The target is the ADP-ribose pyrophosphatase YjhB, a NUDIX family protein from Marininema mesophilum.

Target sequence: MGVSVPWPILVKGVLLVGGKVLLLRNERGELELPGGRLEIGESPEKCLLRKIHGETQLSCVISTPPVDAWVFEGLPGREVFIVTYHCKCFDLSLLRVSDEHQEYSLISLGELDRKDLPEGYRRGILRAAKLETG

Starting minibinder, our first reference: NRRLRRRFERRLRRIGIRLSGARNDKRRLEAIAREIERAIREIKRDFDSDDEEANALKFIFEVVLYVVRKYLAAQ

Predicted structure:
Amino acid sequence: MGVSVPWPILVKGVLLVGGKVLLLRNERGELELPGGRLEIGESPEKCLLRKIHGETQLSCVISTPPVDAWVFEGLPGREVFIVTYHCKCFDLSLLRVSDEHQEYSLISLGELDRKDLPEGYRRGILRAAKLETG
Amino acid sequence: NRRLRRRFERRLRRIGIRLSGARNDKRRLEAIAREIERAIREIKRDFDSDDEEANALKFIFEVVLYVVRKYLAAQ
Repeated sequence: MGVSVPWPILVKGVLLVGGKVLLLRNERGELELPGGRLEIGESPEKCLLRKIHGETQLSCVISTPPVDAWVFEGLPGREVFIVTYHCKCFDLSLLRVSDEHQEYSLISLGELDRKDLPEGYRRGILRAAKLETG
Repeated sequence: NRRLRRRFERRLRRIGIRLSGARNDKRRLEAIAREIERAIREIKRDFDSDDEEANALKFIFEVVLYVVRKYLAAQ
């Protein structure tokens, strides 16, 4: 690390439990998918597994290809590239939220139209849900 | 050369936007892949191999290419 990249790549995972998606609440009170910033020299899948484990203590498998890949402009001129994967975790009873997030939430797929969830995440969540239900 | 790096950064942004609408479109994905491959070759040509910022930029292009190739393999 130590070398600045032109715009970050974020790798995010959709974890589904009984028709609900696992979301983490950040210090600003916003919901986000588990995951984080890709490091130099790291594959997206390796990054996602590392970030999910660090944030939630969960071990997961990742479905390929990603369910979504898109440019998000969170602030004017501040773009990130987001790659979203469907994930399955082996044992959700092991869930523990790291100090960088305040809490986790399991949100019903029918209740994703929320002001505290960035709209762009909804597409990837719904695509991942479709993979599980057929 | 900061100015040249900025031009590649804008190009990368345009590629990323094009990709978001193309994941199920083989012909668009192939065109995007060729453009990324060209950009990577140009970075190698235009910057010294020890230029850390250029290498980081090249890595980002390589990651986007990796994603494009995953979509192509799934077609």

Every structure and every effect on binding here comes from a model's predictions, not from measurement.

## Positions 12 and 52

We begin with two binder replacements, leucine 12 to tyrosine and glutamate 52 to alanine. Leu12, on helix 1, rests against the target's Trp7, while Glu52, on helix 3, has no lasting partner.

Judged against the reference, the pair confers essentially no change in predicted binding. Tyr12 meets the same tryptophan and Ala52 stays clear of the target, so the larger ring seems to add little. We keep neither.

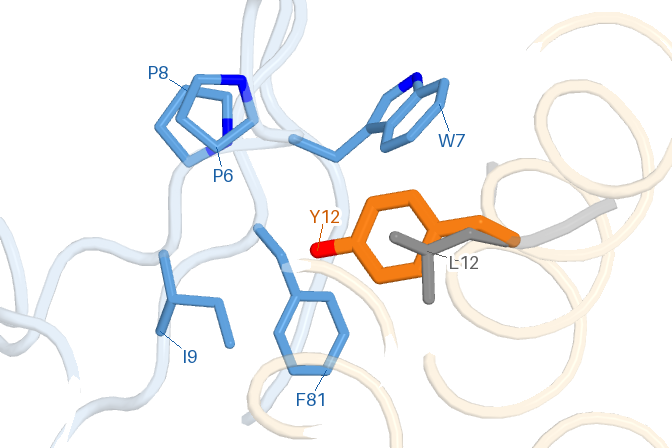
Leucine 12 to tyrosine near the target's Trp7, with the old side chain gray, the new one orange and target residues blue. In every panel, a dashed line is a polar contact in that particular model; the text follows the consensus of the predictions, so the two can differ.

## Position 59

This variant changes phenylalanine 59 to valine. The ring extends from helix 3 and lies along the target's loop of Leu38, Glu39, Ile40 and Gly41.

The modelled strength of binding shrinks. Val59 makes no dependable contact, although the binder's Ile60 now reaches the target's Trp7. Valine is hydrophobic too, but probably too short to cover the loop, and Phe59 stays.

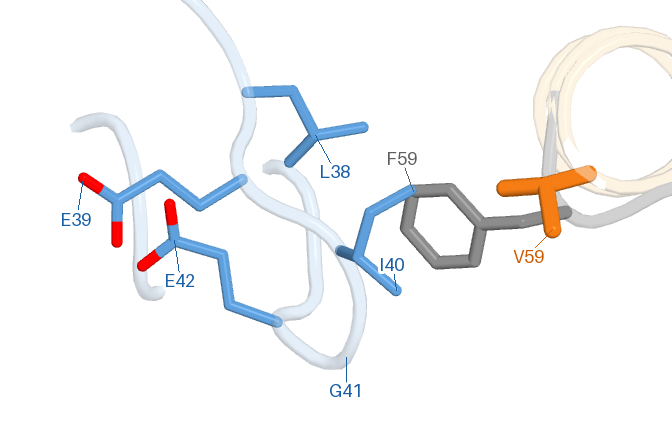
Phenylalanine 59 to valine beside the target's Leu38 to Glu42.

## Position 16

Now take glycine 16 to methionine, on helix 1. The glycine only grazes the target's Val71 and Phe81.

With methionine in place, predicted binding rises. Met16 settles against the target's Trp7 and Phe81, and the binder's Arg13 also gains contact with Trp7. A flexible, nonpolar side chain likely fills space that glycine left empty, and methionine also favors a helix. This variant becomes the reference.

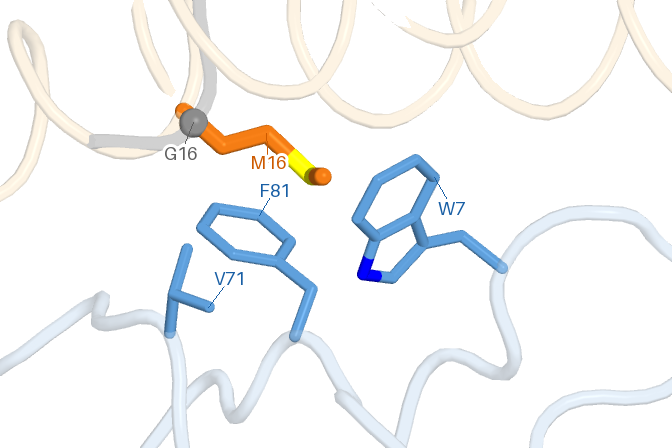
Glycine 16 to methionine among the target's Trp7, Val71 and Phe81.

## Position 20

One turn along is serine 20 to threonine. The serine sits against the target's Trp70.

Should the binder carry this replacement, its affinity is expected to hold steady. Thr20 keeps that contact and hydrogen bonds to the backbone of the target's Val71, but the binder's Ile17 loses touch with the same valine. Gain and loss may cancel, and the reference stands.

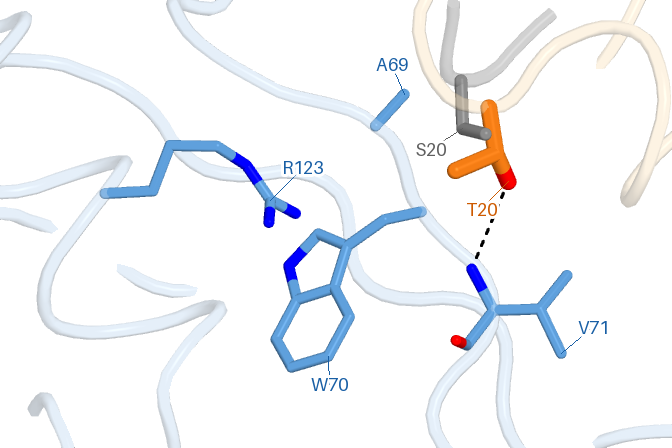
Serine 20 to threonine near the target's Trp70 and Val71.

## Positions 17 and 59

Here we combine isoleucine 17 to phenylalanine with phenylalanine 59 to glycine. Ile17 touches the target's Val71, and Phe59 covers its Leu38 to Gly41 loop.

By the model's reckoning, this variant is a far weaker binder than the reference. It docks differently, with Phe17 on the target's Pro6 and Gly59 just brushing its Pro44. Losing the ring at 59 is a plausible cause, given the valine result, but Phe17 may contribute. Both are dropped.

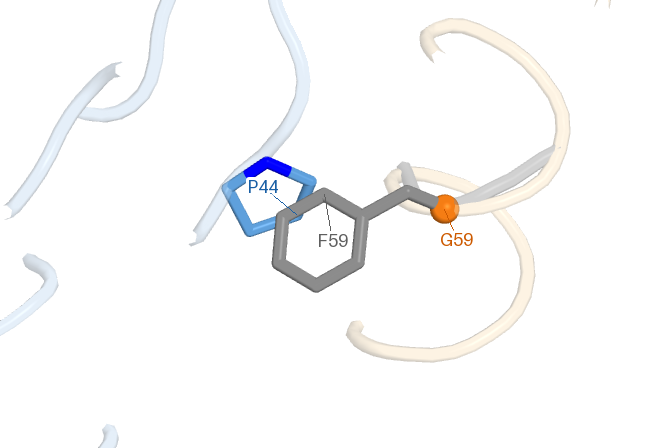
Phenylalanine 59 to glycine near the target's Pro44, with the old binder laid onto the new pose.

## Positions 52, 66 and 71

Three replacements on helix 3 come together: glutamate 52 to arginine, tyrosine 66 to histidine and tyrosine 71 to phenylalanine. In the current reference, Glu52 touches the target's Val3. Tyr66 lies against the target's Pro44 and Glu45, hydrogen bonding to the latter. Tyr71 meets the target's Pro65 and Pro66 and hydrogen bonds to the Pro66 backbone.

This variant's predicted affinity is higher than the reference's. Arg52 and His66 preserve their predecessors' contacts, while Phe71 gives up the hydrogen bond and adds the target's Ala69. Elsewhere, binder residues Met16 and Val63 reach the target's Ile9 and Pro44, respectively, and Ser20 bonds to the Val71 backbone as Ile17 leaves that residue. A plain ring may suit the nonpolar patch around the prolines, but no single replacement can take the credit. All three enter the reference.

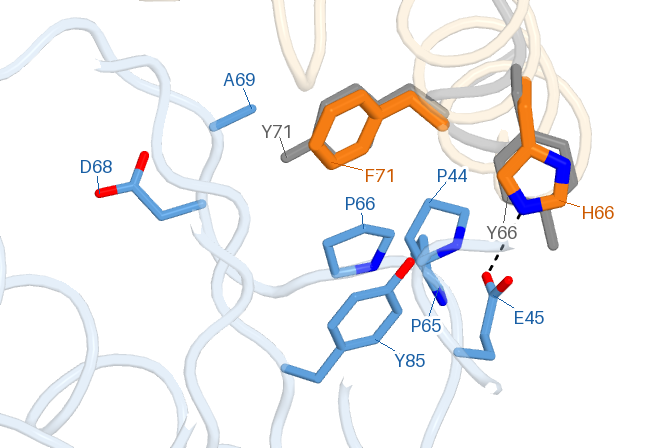
Tyrosine 71 to phenylalanine and tyrosine 66 to histidine, with the target's Pro44, Glu45, Pro65, Pro66 and Ala69.

## Positions 12 and 59

Next come leucine 12 to valine and phenylalanine 59 to tryptophan. Leu12 now only skims the target's Trp7, and Phe59 spans its loop from Leu38 to Glu42.

Judged against the reference, these replacements leave computed binding about the same. Val12 remains peripheral, and Trp59 covers the target's Leu38, Glu39 and Ile40. Another large aromatic ring apparently does the job, despite a few lost contacts elsewhere. Neither is adopted.

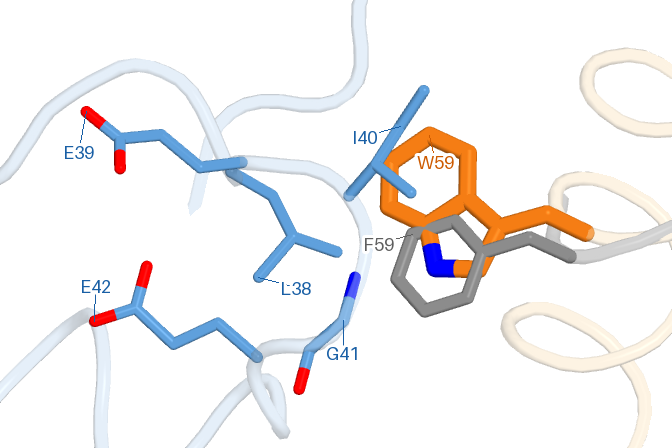
Phenylalanine 59 to tryptophan along the target's Leu38 to Glu42.

## Positions 67 and 71

Consider valine 67 to methionine with phenylalanine 71 to leucine. Val67 meets the target's Val83, and Phe71 lies across its Pro65, Pro66 and Ala69.

For this variant, the predicted strength of binding shrinks sharply. Met67 still meets Val83, but Leu71 retains only Pro65, and the binder's Met16, Leu19 and Ser20 lose contacts too. Leucine may lack the flat face that fits against prolines, or the longer methionine may shift the helices. We keep the reference.

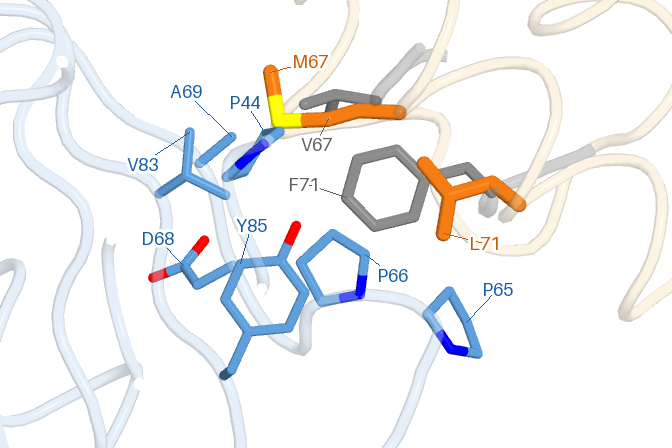
Phenylalanine 71 to leucine and valine 67 to methionine, with the target's Pro65, Pro66, Ala69 and Val83.

## Positions 13 and 71

This variant pairs arginine 13 to phenylalanine with phenylalanine 71 to asparagine. Arg13 leans on the target's Trp7 and forms a salt bridge with its Glu79, while Phe71 covers the proline patch.

With both in place, modelled binding falls steeply. Phe13 keeps Trp7 but cannot form the salt bridge, and Asn71 hardly reaches the prolines. A small polar side chain seems a poor match for that surface, though the lost charge pair could also matter. Both are discarded.

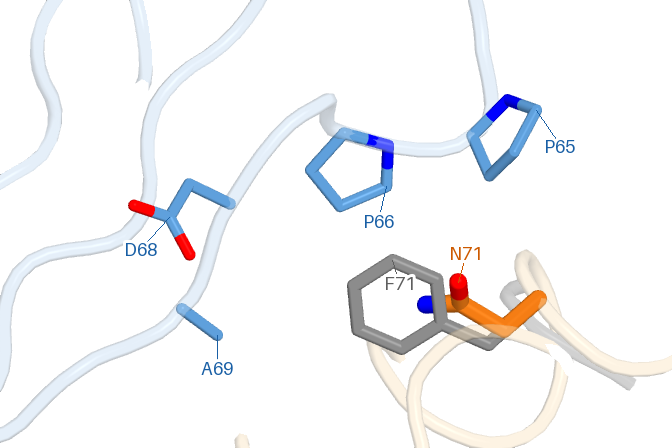
Phenylalanine 71 to asparagine by the target's Pro65, Pro66 and Ala69.

## Positions 20 and 60

Now we have serine 20 to glycine and isoleucine 60 to asparagine. Ser20 touches the target's Trp70 and bonds to its Val71 backbone. Ile60, on helix 3, contacts the target's Val5 and Ile9.

Should the binder carry both, its predicted affinity will rise. Asn60 lies against the target's Trp7 and hydrogen bonds to its backbone, while Gly20 only brushes its Ala69. The binder's Met16 and Ile17 now reach Val71, and Leu12 regains Trp7, although Met16 leaves Ile9 and Val63 leaves Pro44. The amide may satisfy an exposed backbone group, and glycine may let helix 1 settle closer, but we cannot separate the two. This is the new reference.

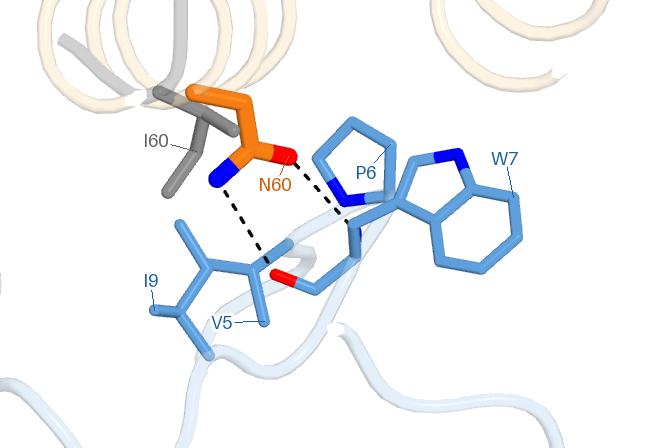
Isoleucine 60 to asparagine among the target's Val5, Pro6, Trp7 and Ile9.

## Positions 16 and 60

Next are methionine 16 to isoleucine and asparagine 60 to tyrosine. Met16 touches the target's Trp7, Val71 and Phe81, and Asn60 holds the Trp7 backbone.

By the model's reckoning, this variant binds more weakly than the reference. Ile16 keeps the same partners, whereas Tyr60 trades the hydrogen bond for contact with the target's Val5, Pro6 and Ile9. Binder residues Ile17, Phe59 and Phe71 also lose some contact. The bulky ring may disturb the fit, as may the branched isoleucine. Neither goes forward.

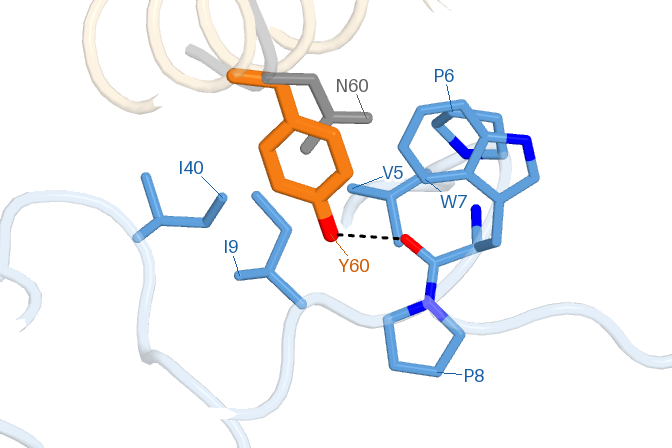
Asparagine 60 to tyrosine near the target's Val5, Pro6, Trp7 and Ile9.

## Position 16 on its own

Here the only replacement is methionine 16 to proline, where the methionine bridges the target's Trp7, Val71 and Phe81.

Compared with the reference, the computed affinity is lower. Pro16 touches only Phe81. Its short reach probably leaves space unfilled, and proline, lacking a backbone amide hydrogen, may also strain the helix. Met16 stays.

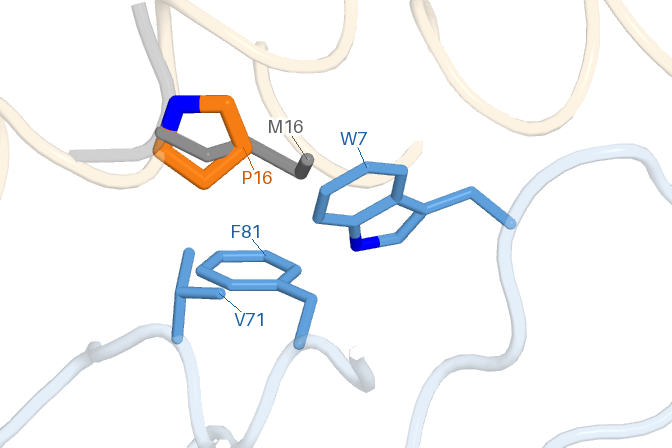
Methionine 16 to proline among the target's Trp7, Val71 and Phe81.

## Positions 13 and 56

Take arginine 13 to aspartate with alanine 56 to aspartate. Arg13 engages the target's Trp7 and Glu79, and Ala56, on helix 3, touches its Val5.

Judged against the reference, the pair confers no real change in predicted binding. Asp13 loses the salt bridge but stays against Trp7 and hydrogen bonds to its backbone, while Asp56 meets the target's Ile40. Neighboring contacts reshuffle. The salt bridge thus looks dispensable here, perhaps because new contacts compensate. The reference is unchanged.

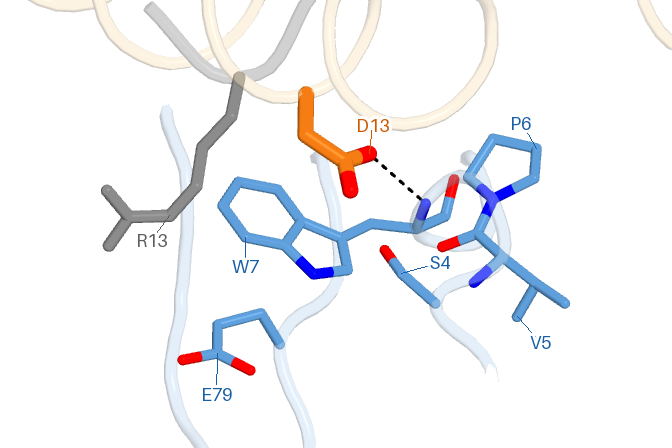
Arginine 13 to aspartate, with the target's Trp7 and Glu79.

## Positions 13, 23 and 71

This variant combines arginine 13 to aspartate, arginine 23 to alanine and phenylalanine 71 to leucine. Arg13 pairs with the target's Glu79, Arg23 on helix 1 lies against the like-charged Arg127, and Phe71 covers the proline patch.

The modelled strength of binding shrinks greatly. Asp13 now sits near the negative Glu79, Ala23 has no steady partner, and Leu71 again keeps only Pro65. Every variant lacking an aromatic ring at 71 has fared much worse, which points to that position, although it never changes alone. None is kept.

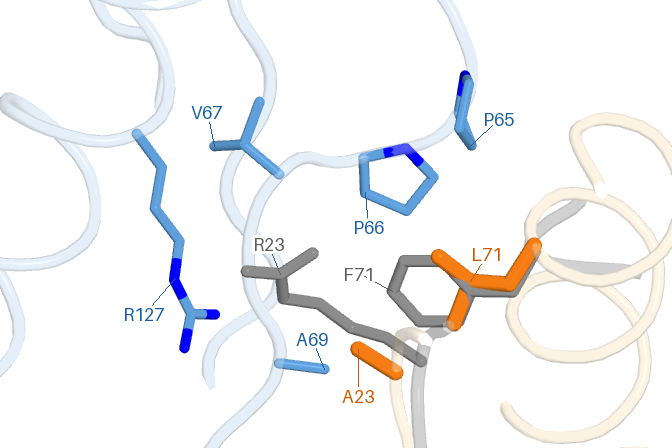
Phenylalanine 71 to leucine and arginine 23 to alanine, with the target's Pro65, Pro66, Ala69 and Arg127.

## Position 9

Now comes glutamate 9 to leucine, early in helix 1, where the glutamate rests on the target's Pro6.

With leucine in place, predicted binding stays level. Leu9 touches Pro6 and adds the target's Trp7, but the binder's Leu12 loses that tryptophan, among other small shifts. One leucine may simply stand in for the other, and we retain Glu9.

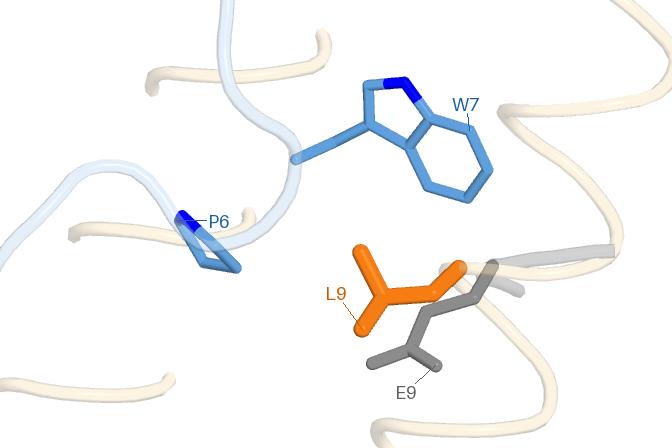
Glutamate 9 to leucine beside the target's Pro6 and Trp7.

## Positions 23 and 59

Consider arginine 23 to lysine with phenylalanine 59 to histidine. Arg23 adjoins the target's Arg127, and Phe59 lies along its Leu38 to Gly41 loop.

Should the binder carry these replacements, its affinity is predicted to fall. Lys23 gains a salt bridge with the target's Asp68 but remains near Arg127. His59 keeps only Ile40 and Gly41, and helix 1 loses contacts with the target's Trp7 and Val71. The smaller, more polar ring probably covers the loop less well, though lysine may share the blame. Both are set aside.

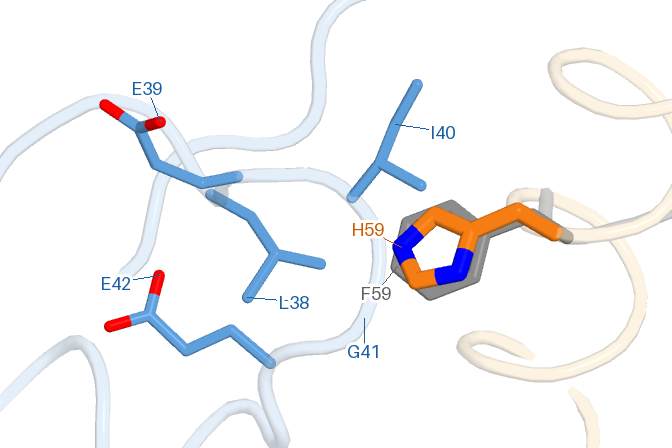
Phenylalanine 59 to histidine along the target's Leu38 to Glu42.

## What this target asks of a binder

The best design overall carries Met16, Gly20, Arg52, Asn60, His66 and Phe71. It is predicted to bind far better than the starting design, with a confidently modelled interface.

Final sequence: NRRLRRRFERRLRRIMIRLGGARNDKRRLEAIAREIERAIREIKRDFDSDDREANALKFNFEVVLHVVRKFLAAQ

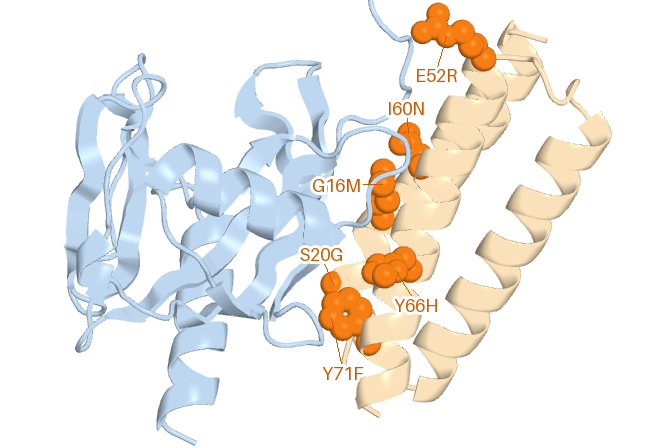
The final complex, with the target pale blue, the binder pale orange and side chains that differ from the start as orange spheres.

The predictions favor an aromatic ring at two places on helix 3. Position 59 suits phenylalanine or tryptophan over the target's Leu38 to Gly41 loop, and position 71 suits phenylalanine over its Pro65, Pro66 and Ala69. Between them, the binder's Val63, Val64 and Val67 cover the target's Ile9, Leu38, Phe81 and Val83, though their importance is largely untested. On helix 1, position 16 favors a long, flexible, nonpolar side chain reaching the target's Trp7, Val71 and Phe81. Methionine there is the only gain traced to a single replacement.

The favored polar groups have specific partners on the target: Asn60 bonds to the Trp7 backbone and His66 to Glu45. Both arrived with other replacements, as did Gly20 and Arg52, so their separate worth is uncertain. Positions 9 and 12 appear tolerant, and an added salt bridge does not guarantee a gain.

The predictions argue against small or polar side chains at 59, nonaromatic ones at 71, glycine or proline at 16, and tyrosine at 60 combined with isoleucine at 16.